Design review of a minibinder against a bacterial SH3 domain-containing protein

The target is an SH3 domain-containing protein from Pseudomonadota, and the sequence used here may be a single domain of it.

Target sequence: MKFVVITQHRSEYPAPITFAKGAALVVGECYEGEEGWDNWYFCSTPGQSSGWVPGQVIERLEGDQGRALDDYCARELNVEPGEHLLGSRQLNGWVWCENADGRQGWVPLVVLRKG

The site is largely aromatic. The target's strands supply Y31, W40, F42, W52 and W94, a loop adds Y13 and P14, and E29, E34 and E76 provide negative charge.

The starting binder is a 94-residue minibinder: SEEIRRALRELAFEIFRLQAIYATDEEFYRIFKEIRYYAREIRRASGDLREMLRLLREMLRFVESAPIPPDAKERLLRMIRRLIRLVEEELRRQ

The two are predicted to dock like this:
């Protein structure tokens, strides 16, 4: 789906959590309190940094253990108003986008319009 | 107002990231979680500008005294002060 950026989005997020389908996860707390953000879980993997993961990509096992149902990377994409993006997967108010330079990352849906 | 809503979302995104960035420090993680609860209460009060302002001032005092990394503190304070200005301006229009 094509999007046009209507509001700047910039962030610094060093070493965003990344894993492949089938990866073992330790599943922590659910994010509380923000409308539309109620399906994020704080996860970690052996030897990697921790981070927020959409519940849609987590298969819950026993206790605090889970398994990745899909590849996932928490990287965000910095965007400026007027940029055209190609969006694909939407999870919890974010869209996985590719810009004209071929860079990919999550962009908040609220800074986009279809077009 | 739309500006206030955007600024609240930006603050929420920053707190969300800060918890992840500093996850290896239990004290910082706990403090950023507390800051998250302030942001939640402010968003829940979004129909009441006076209550929002009260909570924003409370949040500002909490962050000013919080023992968190200086760069994170400075960013949060700037965002909170901007929100306070936006809410004060909106109150004057009413």
């Amino acid at each position: 789906m094509k999007f046009v950026v209507i509001t700047q989005h910039r962030s610094e997020y060093p070493a965003p959590i990344t894993f492949a389908k089938g990866a073992a996860l330790v599943v922590g707390e659910c994010y509380e309190g923000e409308e539309g953000w109620d399906n994020w879980y704080f996860c970690s993997t052996p030897g990697q940094s921790s981070g927020w993961v959409p519940g849609q990509v987590i298969e819950r096992l026993e206790g605090d253990q889970g398994r990745a149902l899909d590849d996932y990377c928490a990287r965000e994409l910095n965007v400026e108003p007027g940029e055209h993006l190609l969006g694909s997967r939407q999870l919890n108010g974010w869209v996985w986008c590719e810009n004209a330079d071929g860079r990919q990352g999550w962009v908040p849906l609220v800074v986009l319009r279809k077009g | 107002s739309e500006e206030i809503r955007r600024a609240l979302r930006e603050l929420a995104f920053e707190i969300f990231r800060l918890q992840a960035i500093y996850a290896t420090d239990e004290e910082f993680y706990r403090i950023f979680k507390e800051i998250r609860y302030y942001a939640r209460e402010i968003r829940r009060a979004s129909g009441d500008l006076r209550e929002m302002l009260r909570l924003l001032r409370e949040m500002l005092r909490f962050v000013e005294s919080a023992p968190i990394p200086p760069d994170a503190k400075e960013r949060l304070l700037r965002m909170i002060r901007r929100l306070i200005r936006l809410v004060e301006e909106e109150l004057r229009r009413q």

From the binder's first helix, F13 and F16 meet the target's aromatic residues, and R17 forms a salt bridge with target E76. From its second helix, Y29, K33 and R36 engage target E29, and R43 pairs with target E34. All structures, and all judgments of whether binding rises, falls or holds, are computed rather than measured. Each design is built on and compared with the best so far, called the parent sequence.

With F13M and Q19V, the binder is predicted to bind the target less tightly. In the parent, F13 rests against target W37, W94 and P108, while Q19 only grazes target E29, F42 and W52. The variant cannot be placed reliably, so its contacts are unknown and neither substitution can be singled out.

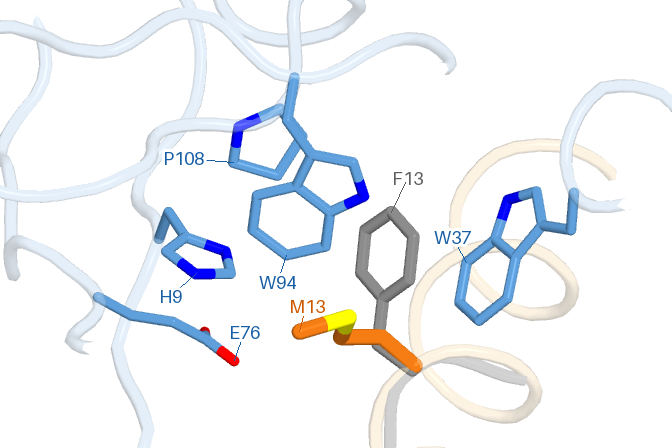
F13M is overlaid on the parent's pose near target W37, W94 and P108, with the old side chain gray, the new one orange and target residues blue. These views use one predicted model apiece and draw its polar contacts as dashes; the text goes by what most predictions agree on, which may be fewer bonds.

With A23W, the prediction is that the binder may well bind far less avidly. Binder A23 sits in a loop against target F42, and no dependable pose emerges with tryptophan there. A likely reason is that a large indole ring cannot fit where a methyl group already reaches the target.

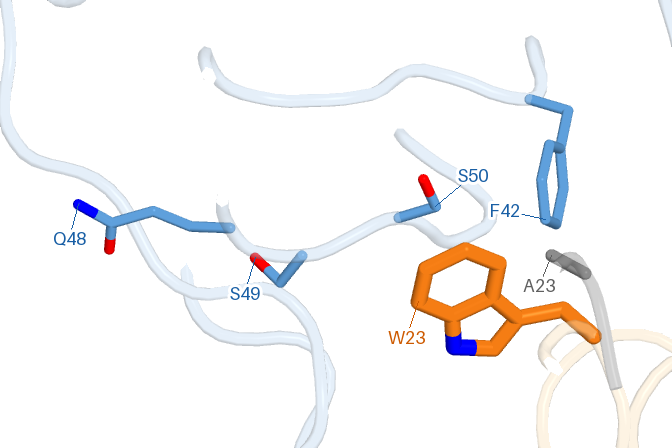
A23W is shown with target F42, Q48, S49 and S50.

According to the prediction, the F13M and A20Q variant binds the target far worse than the parent sequence. Binder A20, on the first helix, lies against target Y13, and the variant has no trustworthy pose. Since F13M fares less badly alongside Q19V, the longer, polar glutamine may be crowding this spot, though it is not tested alone.

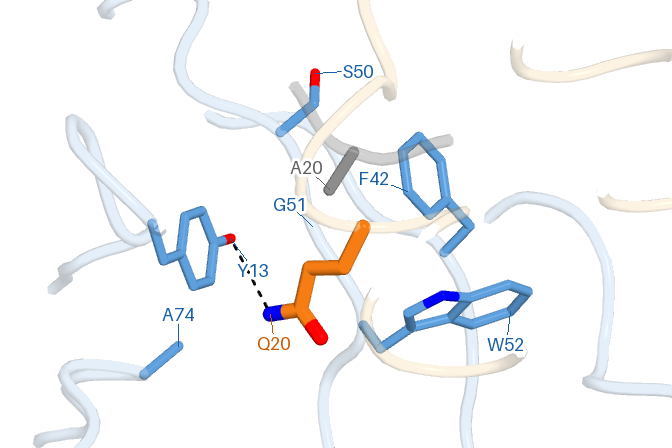
A20Q is shown with target Y13, F42 and W52.

Introduce R43Y and what you get is a predicted improvement in binding. On the binder's second helix, R43 both touches target E34 and forms a salt bridge with it. Tyrosine keeps the contact and gives up the charge pairing. Its ring may offer a firmer surface than the flexible arginine, but the contacts alone do not explain the gain. R43Y is carried forward into the parent sequence.

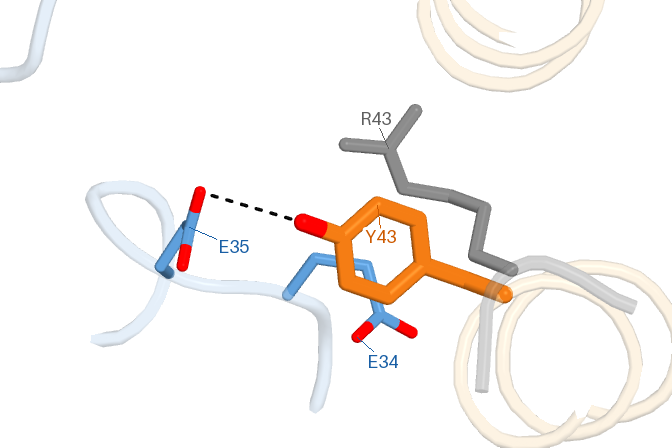
R43Y is shown with target E34 and E35.

For the F16M and Q19F variant, the modelled interface binds far worse. Binder F16 nestles among target Y31, W37, W40 and W52, with a backbone hydrogen bond to W52, which Q19 also brushes. The variant yields no reliable pose. Reshaping both side chains around the same tryptophan may spoil the fit, but their effects cannot be separated here.

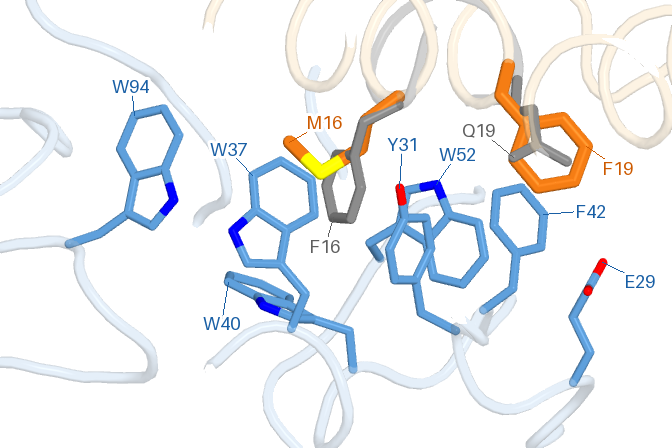
F16M and Q19F are overlaid on the parent's pose near target Y31, W40, F42 and W52.

With F13K and Y43R, the binder is expected to bind much less tightly. Y43R undoes the earlier gain beside target E34, while F13K puts a charge where a ring meets target W37, W94 and P108. The variant's placement is uncertain, but the size of the decline suggests that lysine adds a cost beyond the reversion.

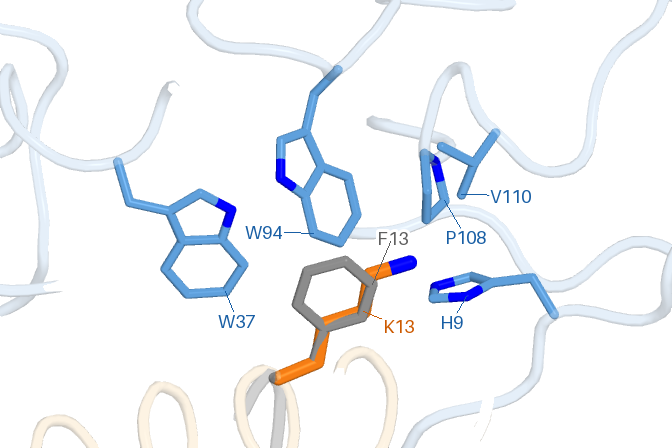
F13K is overlaid on the parent's pose near target W37, W94 and P108.

With R9W, the binder may well bind far less avidly, going by the computation. Binder R9, on the first helix, leans on target V110. A hydrophobic replacement might seem suited to valine, yet no credible pose results. The broad, rigid indole may be unable to adapt as the slender arginine can.

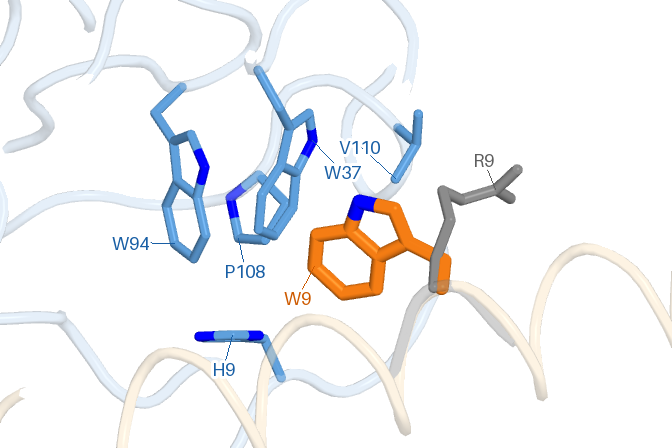
R9W is overlaid on the parent's pose near target W94, P108 and V110.

According to the prediction, the R9S variant binds worse than the parent sequence. Serine loses the contact with target V110 and only skims target E34 and W37. Elsewhere, binder K33 no longer packs against target E29. Taken with R9W, this suggests that position 9 needs reach without a bulky ring.

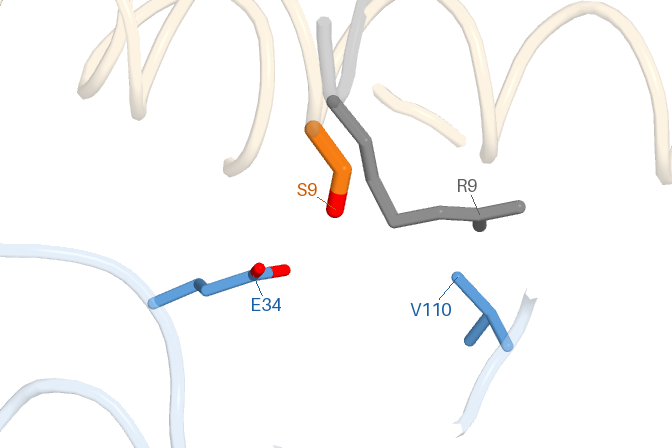
R9S is shown with target E34 and V110.

Introduce F16L and R17W and what you get is a steep decline in predicted binding. In the parent, F16 occupies the target's aromatic cluster, and R17 lies along target S11 and Y13 while pairing with E76. The variant cannot be positioned with confidence. Tryptophan cannot make that salt bridge, which is a plausible cost, but leucine may contribute too.

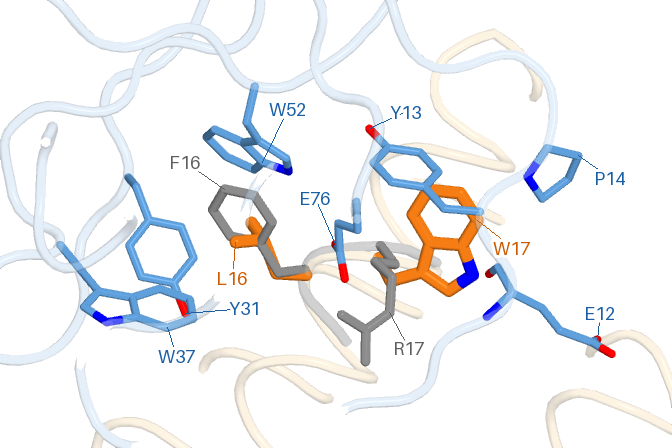
F16L and R17W are overlaid on the parent's pose near target Y13, Y31, W52 and E76.

For the R6L and F16M variant, the computed interface binds far better. On the binder's first helix, position 6 trades a contact with target T7 for a hydrophobic one with V110. M16 keeps target Y31, W40 and W52 and the backbone hydrogen bond, though it loses W37, and binder F13 loses target P108.

Leucine suits a valine surface, and flexible methionine may settle well among aromatic rings, but neither can be credited alone. The result does show that M16 can be accommodated, which casts suspicion on Q19F in the earlier pairing. R6L and F16M join R43Y in the parent sequence.

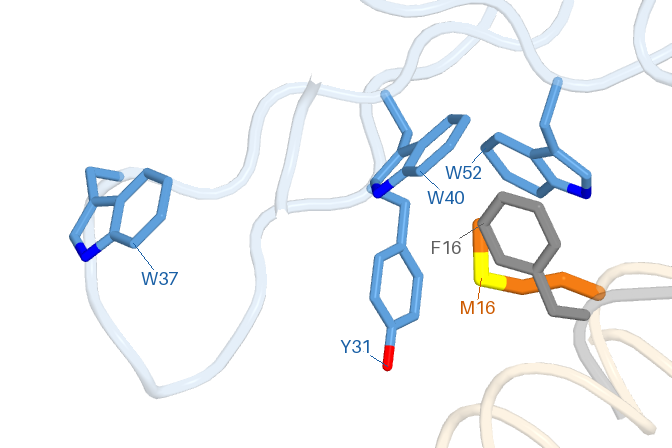
F16M is shown with target Y31, W37, W40 and W52.

With R9T and R36K, the binder is predicted to bind much less tightly. Binder R9 reaches target V110, while R36 forms a salt bridge with target E29 and lies against Y31 and W52. No reliable pose is found for the variant. Lysine retains the charge but lacks arginine's flat group for stacking on rings, and threonine may be too short, so either could be responsible.

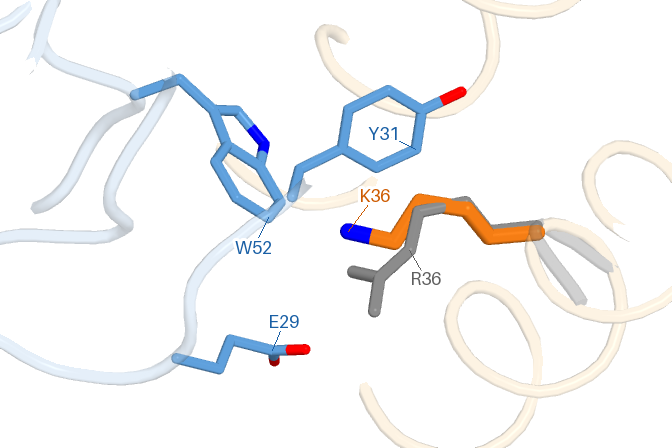
R36K is overlaid on the parent's pose near target E29, Y31 and W52.

With F13K alone, the modelled binder may well bind far less avidly. In the current parent, F13 sits against target W40 and W94. With lysine the pose shifts, and K13 instead meets target Y31 and W52, with a backbone hydrogen bond to W52. Binder R5 gains a salt bridge with target E34, while binder R17 stops packing against target E76. Lysine seems a poor match for the original spot, and the new contacts apparently do not compensate.

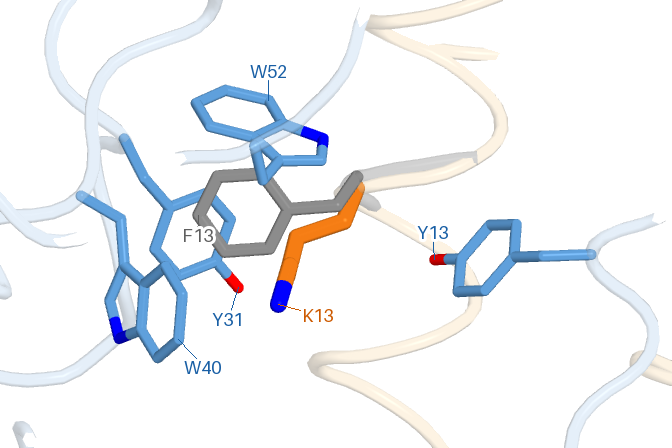
F13K is shown near target Y31, W40 and W52, with the parent overlaid on the variant's pose.

According to the prediction, the R9W and Q19Y variant binds far worse than the parent sequence. Large rings replace both the arginine at target V110 and the glutamine at the edge of target E29, F42 and W52, leaving no dependable pose. R9W is already unfavorable on an earlier parent, so this pairing says little about tyrosine itself.

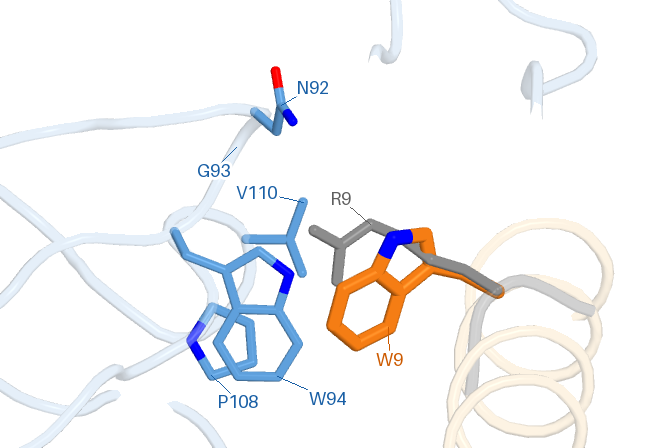
R9W is overlaid on the parent's pose near target G93, W94, P108 and V110.

Introduce Q19Y by itself and what you get is a large drop in expected binding. Although binder Q19 has only glancing contact with target E29, F42 and W52, the tyrosine variant cannot be placed reliably. Light contact need not mean spare room. The designs carrying valine or phenylalanine here also lose ground, so glutamine's flexibility or polarity may matter as well as its size.

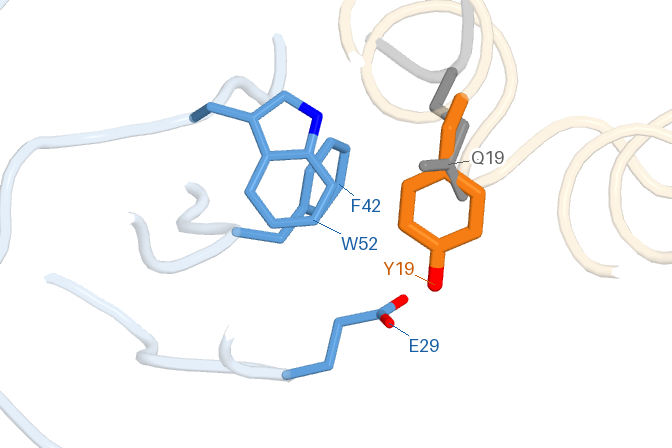
Q19Y is overlaid on the parent's pose near target E29, F42 and W52.

For the F13R variant, the predicted interface binds about the same. Arginine keeps the contact with target W94, loses W40 and adds a salt bridge with target E76, changes that may roughly cancel. Its flat guanidinium group can lie against tryptophan, which could explain why it is tolerated where lysine is not. The parent sequence keeps F13.

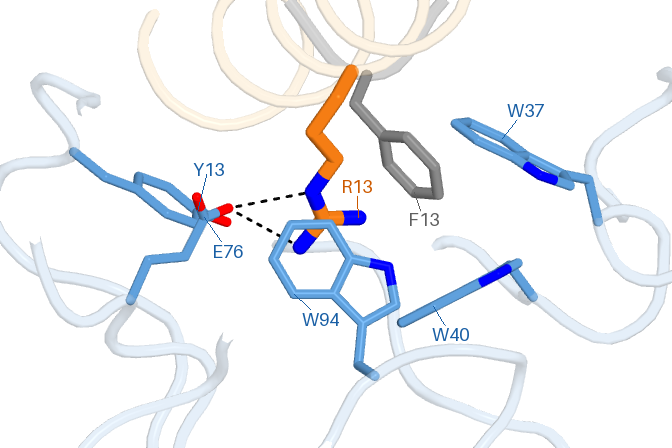
F13R is shown with target W40, E76 and W94.

With M16Q, the binder is computed to bind much less tightly. Binder M16 lies among target Y31, W40 and W52, and the glutamine variant has no convincing pose. The side chains are similar in length, so the likely cost is burying a polar amide among aromatic rings that accept methionine or phenylalanine.

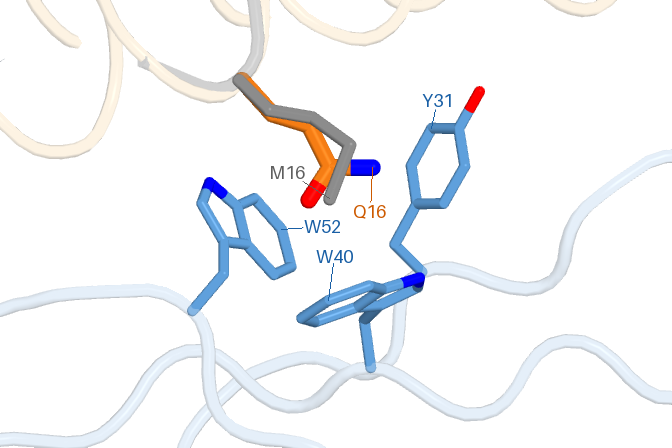
M16Q is overlaid on the parent's pose near target Y31, W40 and W52.

The best design carries R6L, F16M and R43Y. It is predicted to bind far better than the starting binder, and its interface is modelled with confidence.

Final sequence: SEEIRLALRELAFEIMRLQAIYATDEEFYRIFKEIRYYAREIYRASGDLREMLRLLREMLRFVESAPIPPDAKERLLRMIRRLIRLVEEELRRQ

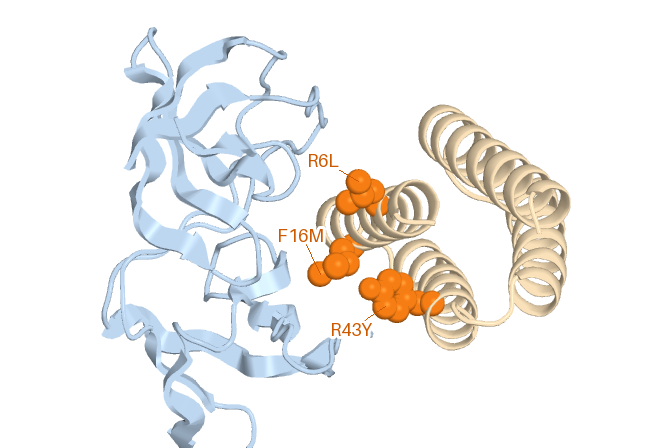
The whole final complex is shown with the target pale blue, the binder pale orange and the side chains changed by R6L, F16M and R43Y as orange spheres.

The predictions favor a first helix with a nonpolar residue at position 16 against target Y31, W40 and W52. The best combination seen is M16 together with L6, which joins R9 at target V110. Position 13 does best with a flat group against target W94, from either phenylalanine or arginine. The favored binder keeps A20 and A23 small beside target Y13 and F42, retains Q19, and rests I21 on target Y13 and P14.

Around this core, the favored design pairs R17 with target E76 and sets Y29, K33 and R36 against target E29, although none of these binder residues is tested alone. Beside target E34, tyrosine at position 43 is preferred to a salt-bridging arginine. On the evidence of single substitutions, the predictions argue against tryptophan or serine at binder position 9, lysine at 13, glutamine at 16, tyrosine at 19 and tryptophan at 23.